# Reading a nanobody interface with a DUF3775 domain

The starting design is a 125-residue nanobody (VHH) set against a DUF3775 domain-containing protein from an uncultured Roseobacter species.

Target sequence, possibly one domain of the protein: MLDIAVTKVAQIILYGHEIDRAEAELRGFLETLNEDECHSLIAIMWIGRDSFSADEYSEALETAKREAVTPTADYLIGTPHFADHLEAGLELLGTSASDAEQSLL

Starting nanobody: DVQLVESGGGSVQAGGSLRLSCAASGKTDGLITMGWFRQAPGKEREGVAAGFSTINKTYYADSVKGRFTVSLDNAENTVYLQMNSLKPEDTALYYCAAVEEPLLNPFSPSNYDYWGQGTQVTVSS

Folding the sequences together gives this model.
Amino acid sequence: MLDIAVTKVAQIILYGHEIDRAEAELRGFLETLNEDECHSLIAIMWIGRDSFSADEYSEALETAKREAVTPTADYLIGTPHFADHLEAGLELLGTSASDAEQSLL
Amino acid sequence: DVQLVESGGGSVQAGGSLRLSCAASGKTDGLITMGWFRQAPGKEREGVAAGFSTINKTYYADSVKGRFTVSLDNAENTVYLQMNSLKPEDTALYYCAAVEEPLLNPFSPSNYDYWGQGTQVTVSS
């Protein structure tokens, strides 16, 4: 049960693949997210990064909520390979990242 | 392995300034977060300031905002802490810390892997 729409995650992934020219757009998009969406996004990335397993989504969500100090945009954009991690996280959570990305092209 | 060496500590009167340096050596190419912590006698180590090298952003504890500034010199693998308008309550042993990832909470000591030995800052009234 993701607190962020898969299409929003896919949009973030697409910006991340073009980060050298899309950083400002990505930051603006991330600033529109509410807290629940931000925590869900971080949890998805952590699962894709193998910091949590897919069945630990609730634990990752609680950890993101408890640890949240830096702005989500700074943390996410500052994480090397964040777009790849998000793709992997969606796949591990049972969602086709490539299908969601394709729906936006 | 990473080694961190702080320098620039000393004694200063209230209202004065000091600039701390932390030089990183060893396998430093993976470091992303560098932070400053301090510990006064009888107190727990507390986060002061931190920076992410990948996005060149800095973060500060409320107690030091507007007085302290972190800067990163990625070419020299060095982080600086400019401390202005110093108060007696800033007296502490100051530590540099580092880790190979950005942090959602950069003020928690448990999130850092590498630590320096500390440099003493004493602010007299």

Residues are numbered sequentially along each chain, without an antibody numbering scheme. The binder's CDR3 runs along the target loop containing V69 and T70, tucking its L104 among the target's I42, W46, A64, E67, A68 and Y75. CDR2 lies across the target's T70, P71, D74, I77 and G78, while I32 in CDR1 reaches target P80.

All structures and outcomes here are computed, and no experiment supports the statements about binding. Each round makes one or more swaps in the baseline, the best design so far, and is compared with it.

## The loops around target E67, T70 and D74

What does N111T do in the binder's CDR3? It ranks lower, so the starting design remains the baseline. N111 hydrogen-bonds to target E67, whereas threonine makes no lasting contact. Its hydroxyl sits closer to the backbone than the asparagine amide and may simply fall short.

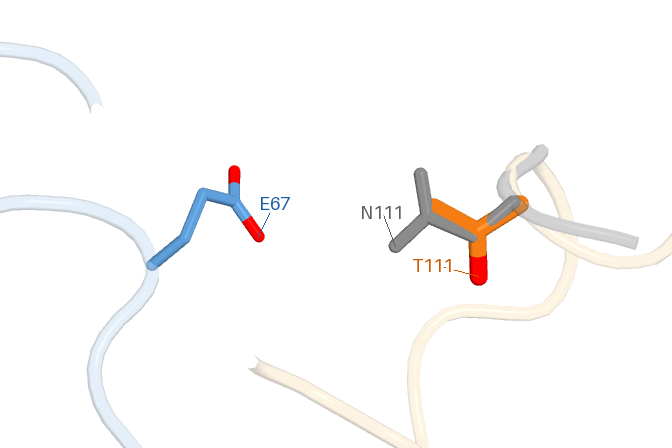
N111T beside target E67, with the old side chain gray, the new one orange and target residues blue, as in all the close-ups. In every panel, a dashed line is a polar contact in that particular model; the text follows the consensus of the predictions, so the two can differ.

What happens when F52G and I55V in CDR2 join F107I in CDR3? The modelled interaction gets much weaker. Position 52 lets go of target T70, and 107 of target V69. V55 keeps target D74 but loses I77 and G78, and binder Y59 comes away from D74. Smaller side chains probably leave the surface poorly covered, though no single swap can be blamed.

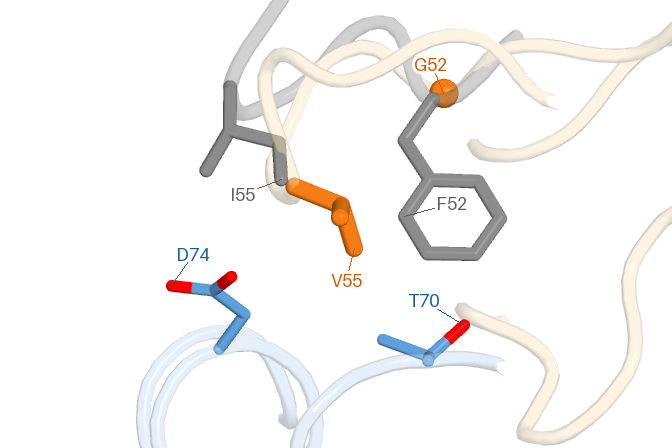
I55V and F52G near target T70 and D74, with the old binder laid onto the new pose.

How do F52D in CDR2 and L103F and F107L in CDR3 fare together? They are predicted to be severely damaging. The original residues meet target T70 and V69, but the variant cannot be placed on the target with confidence, so it has no contacts to interpret. An aspartate near acidic target D74 is only one possible cause.

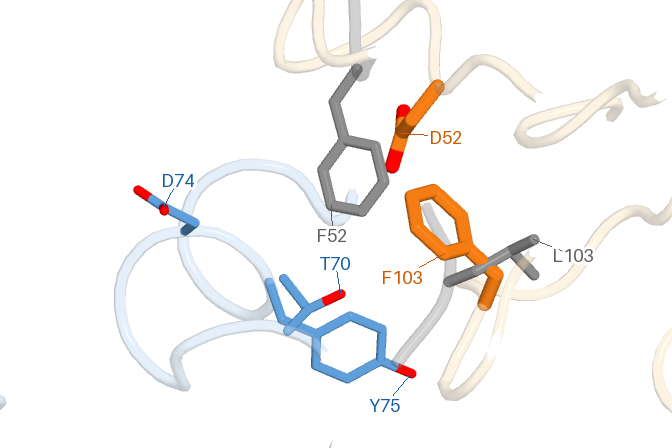
L103F and F52D with target T70, D74 and Y75.

What about Y59D alone, in CDR2? This design ranks lower. The tyrosine lies against target T70, P71 and D74 and hydrogen-bonds to D74, while aspartate only grazes T70. It offers little nonpolar surface, and its negative charge is probably unwelcome near D74.

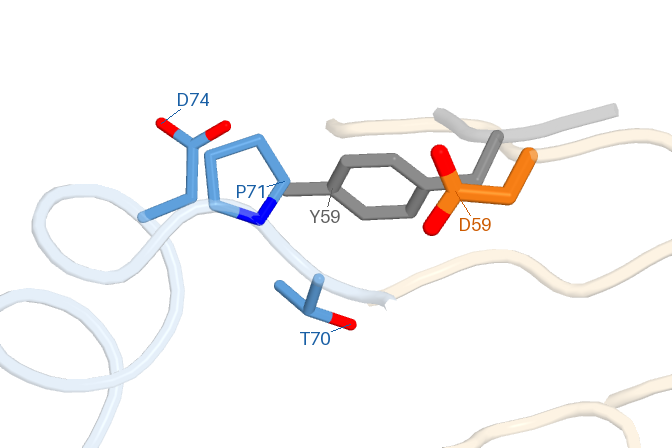
Y59D with target T70, P71 and D74.

What follows from L103V in CDR3? The modelled interaction gets weaker. Both residues hydrogen-bond to target T70 through their backbone, but binder L104 now loses target I42 and A64, and binder Y59 loses T70. Valine branches close to the backbone and may shift the loop enough to unseat its neighbor.

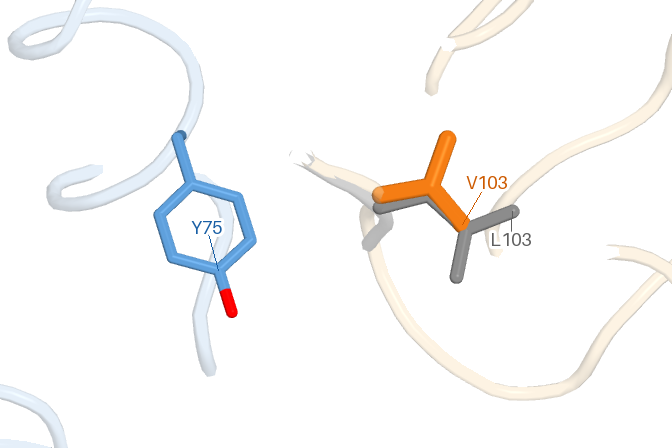
L103V beside target Y75.

How does F52H in CDR2 compare? It is predicted to be tolerated, ranking about level, and the baseline stays. Histidine only brushes target T70, where phenylalanine rests firmly. Binder I55 and Y59 give up some packing, while binder P102 gains target P80. Close contact between position 52 and T70 appears dispensable.

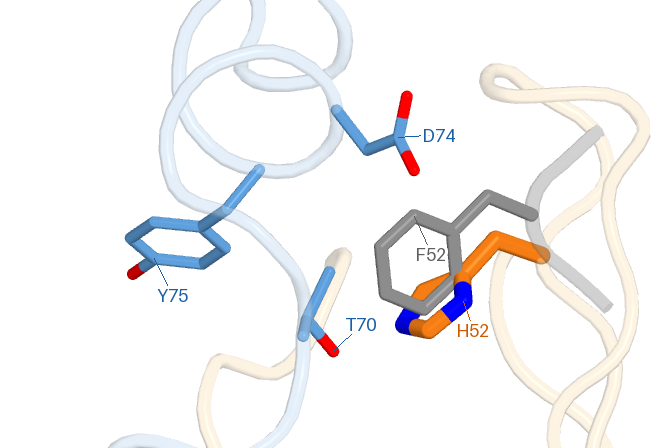
F52H with target T70, D74 and Y75.

And Y59I, in the same loop? The modelled interaction is about as strong as before, and the swap is not kept. Isoleucine holds on to target T70 but loses P71 and D74, including the hydrogen bond. In CDR3, N105 replaces N111 as the partner of target E67, and E101 loses its salt bridge to target R49. Set beside the aspartate result, this suggests that nonpolar bulk against T70 matters more than the hydroxyl.

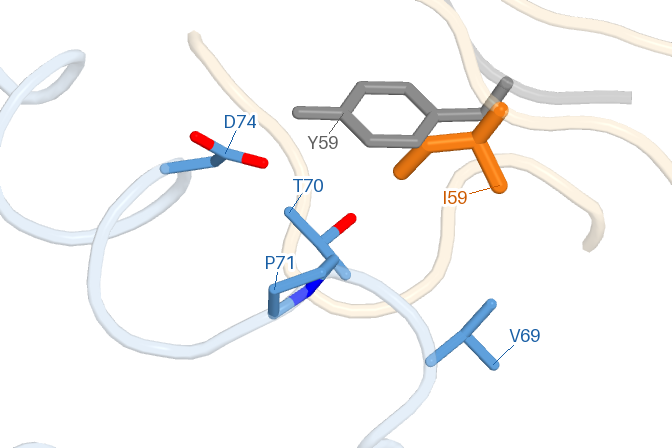
Y59I with target V69, T70, P71 and D74.

## CDR3 and the pocket beside target Y75

What does P102A do in CDR3? It is predicted to be advantageous and becomes the baseline. Proline touches target Y75, G78 and T79, while alanine keeps only Y75. The bond from binder N111 to target E67 also disappears. These losses do not explain the gain, though removing proline's ring may let the loop settle more comfortably.

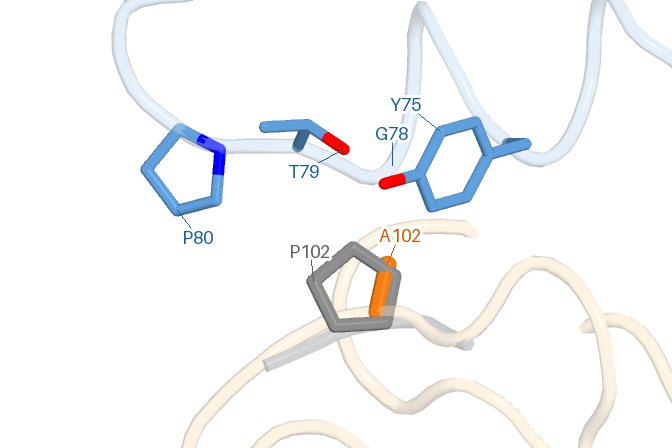
P102A with target Y75, G78, T79 and P80.

What comes of L104Y, two residues along? The modelled interaction gets stronger, and the swap joins A102 in the baseline. Tyrosine retains leucine's pocket contacts and the backbone hydrogen bonds to target V69 and T70, and it also touches and hydrogen-bonds to target T72. Binder N105 and N111 gain hydrogen bonds to target E67. The ring seems to fill this largely nonpolar pocket while bringing its hydroxyl to a polar partner.

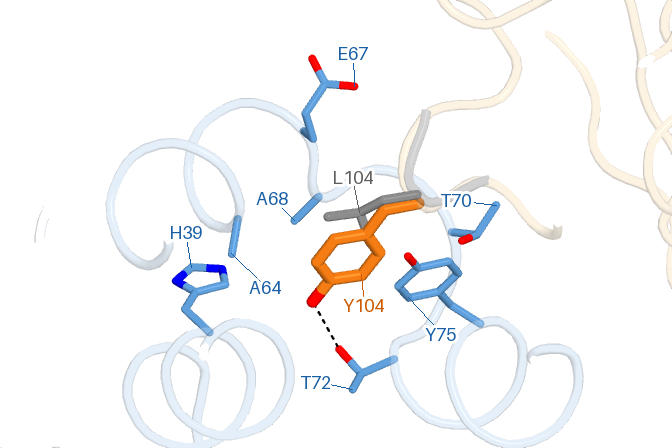
L104Y among target H39, A64, E67, A68, T70, T72 and Y75.

How does Y104T fare at the same position? It ranks lower, and tyrosine stays. Threonine preserves the backbone bonds and adds a hydrogen bond to the backbone of target E67, but loses target A64, A68 and T72. A hydroxyl on so short a side chain apparently cannot make up for a partly empty pocket.

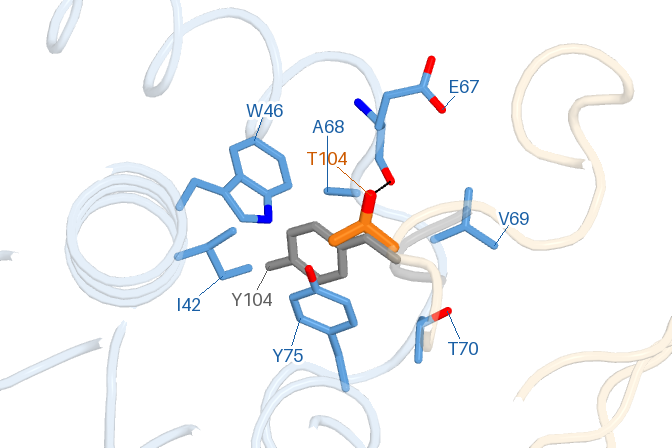
Y104T among target I42, W46, E67, A68, V69, T70 and Y75.

## The rim and the pocket

What is the effect of combining I32G in CDR1, I55V in CDR2 and E101L in CDR3? The set is predicted to be damaging. Glycine gives up target P80, and valine keeps target I77 but loses D74. In this baseline E101 only skims target R49, as does its replacement. Lost packing at the rim is a plausible cause, but the swaps cannot be separated.

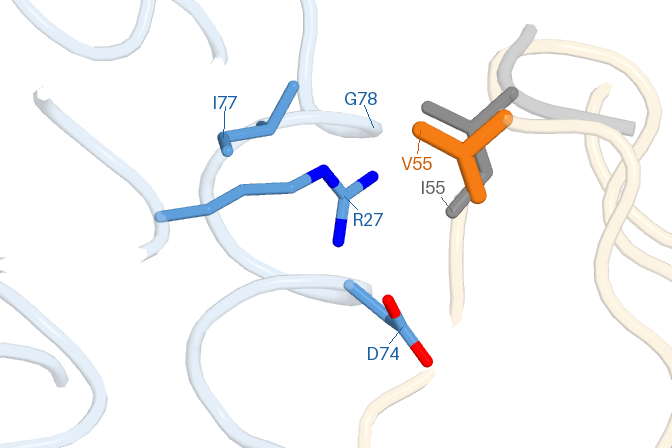
I55V with target R27, D74, I77 and G78.

Where does a design with F52L and K57R in CDR2 and D113K in CDR3 stand? It ranks higher, and all three swaps enter the baseline. R57 still lies against target D74 and near the like-charged target R27, but adds a salt bridge to D74. Position 52 touches the target only lightly before and after, 113 has no persistent contact, and binder L103 loses its backbone bond to target T70. The salt bridge is an attractive explanation, although K57R is never tested alone.

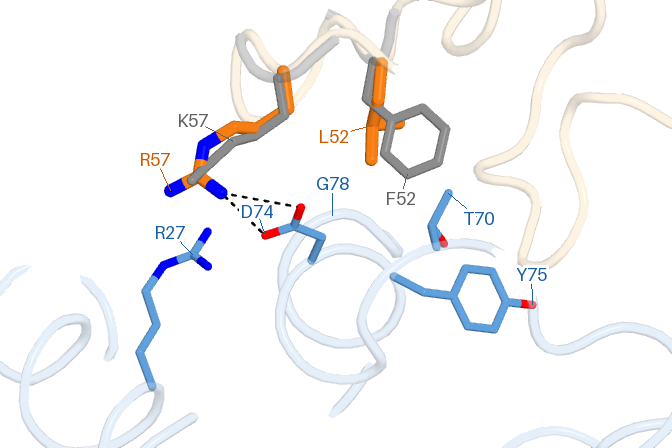
K57R and F52L with target R27, T70, D74, Y75 and G78.

What does Y104L do in this new setting? The modelled interaction gets weaker. Leucine keeps most of the pocket but loses both the packing and the hydrogen bond at target T72, and binder Y59 slips off target P71. Tyrosine thus outranks leucine in two backgrounds, which supports a role for its reach to T72.

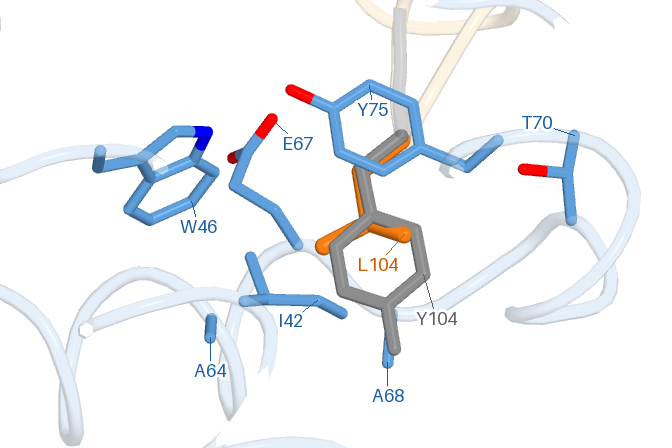
Y104L among target I42, W46, A64, E67, A68, T70 and Y75.

How do I55Y and Y59M in CDR2 combine with Y104F in CDR3? Together they rank far lower. Y55 leaves target D74, keeps I77 and extends to R27 and E23, hydrogen-bonding to E23. M59 retains only target T70, and F104, lacking a hydroxyl, loses target T72. Binder T54 also parts from target G78, and binder I32 from P80. With so much moving at once, the loss cannot be assigned to one swap.

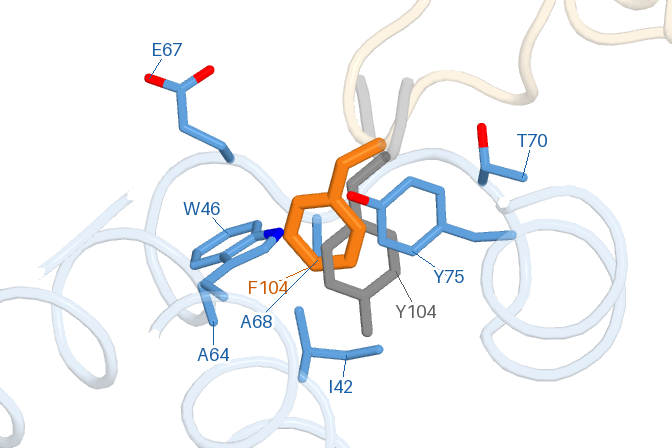
Y104F among target I42, W46, A64, E67, A68, T70 and Y75.

## CDR2 along the D74 helix, and CDR3 beside it

What does I55M do by itself? It is predicted to be strongly damaging. Methionine keeps target I77 and trades D74 for G78, while neighboring binder T54 loses its packing and hydrogen bond at G78. Both side chains are nonpolar, so shape probably matters: compact, branched isoleucine may seat the loop in a way that flexible methionine cannot.

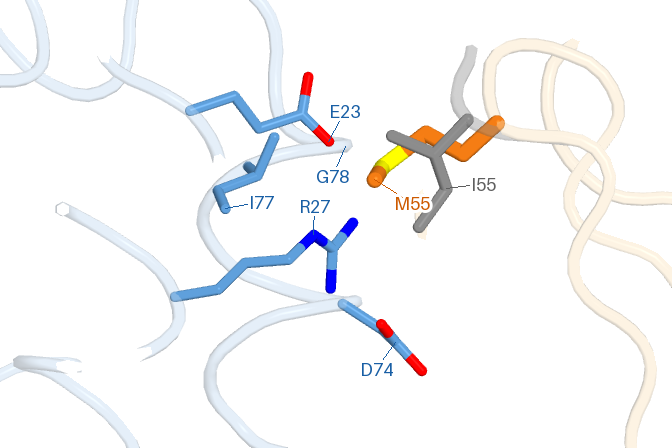
I55M with target E23, R27, D74, I77 and G78.

How does Y59N compare with the baseline? It ranks lower. Asparagine makes only glancing contact with target V69, T70 and P71, and none with D74. It is uncharged, so the earlier aspartate result need not reflect charge alone. Both side chains seem too small and polar to cover this patch.

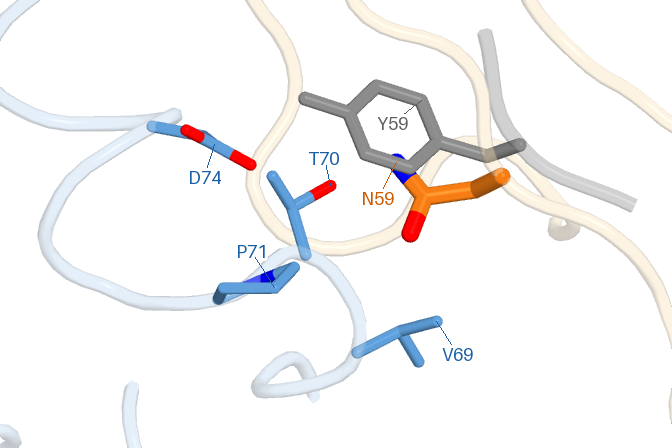
Y59N with target V69, T70, P71 and D74.

What happens with Y104H in CDR3? The modelled interaction gets weaker. Histidine keeps most pocket contacts and hydrogen-bonds to the backbone of target A64, but misses target T72. As with threonine, a hydrogen bond elsewhere does not appear to replace tyrosine's fit.

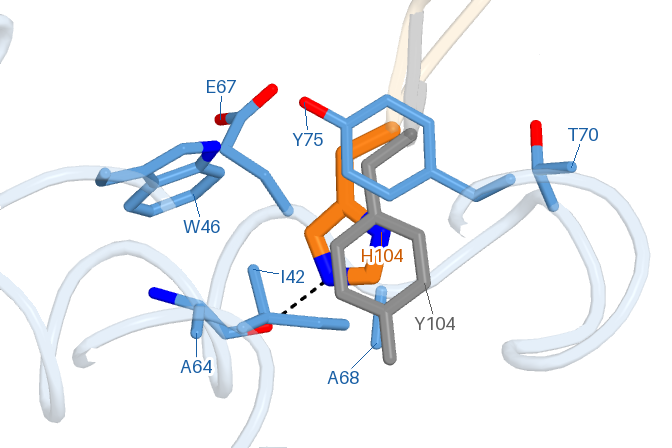
Y104H among target I42, W46, A64, E67, A68, T70 and Y75.

What does I55S do in CDR2? It ranks far lower, leaving the baseline unchanged. Isoleucine sits against target D74 and I77, whereas serine loses I77 and only brushes D74 and R27. It probably lacks the nonpolar bulk to rest on this helix.

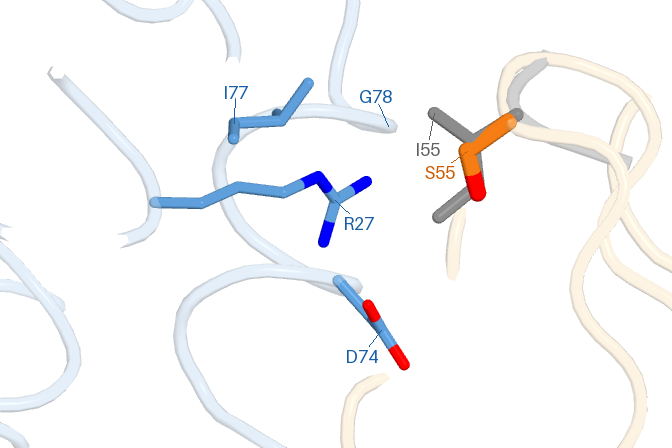
I55S with target R27, D74, I77 and G78.

## What this target asks of a binder

The best design overall carries F52L, K57R, P102A, L104Y and D113K. It ranks far higher than the start, and its interface is predicted with confidence.

Final nanobody: DVQLVESGGGSVQAGGSLRLSCAASGKTDGLITMGWFRQAPGKEREGVAAGLSTINRTYYADSVKGRFTVSLDNAENTVYLQMNSLKPEDTALYYCAAVEEALYNPFSPSNYKYWGQGTQVTVSS

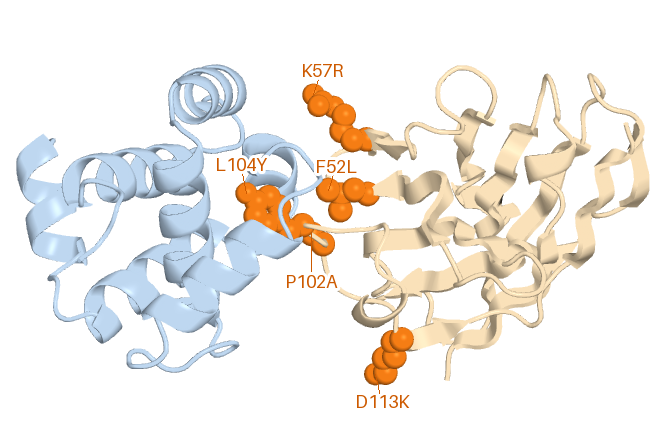
The whole final complex, with the target pale blue, the binder pale orange and the side chains that differ from the start as orange spheres.

In CDR3, the predictions favor tyrosine at binder position 104, filling the pocket of target I42, W46, A64, E67, A68 and Y75, reaching T72, and holding V69 and T70 through its backbone. Nearby they prefer alanine to proline at 102, leucine to valine at 103, and asparagine to threonine at 111. Binder N105, P106 and F107 cover target V69, though their individual importance is untested.

In CDR2, they favor isoleucine at 55 against target D74 and I77, with T54 bonded to the backbone of target G78. Position 59 appears to need bulk against target T70, from tyrosine or, in the starting background, isoleucine. Arginine at 57 pairs with target D74, but its predicted benefit is known only alongside L52 and K113.

The predictions argue against small polar residues at 55 and 59, methionine at 55, and side chains at 104 that fall short of target T72. They also discourage trimming several rim contacts at once.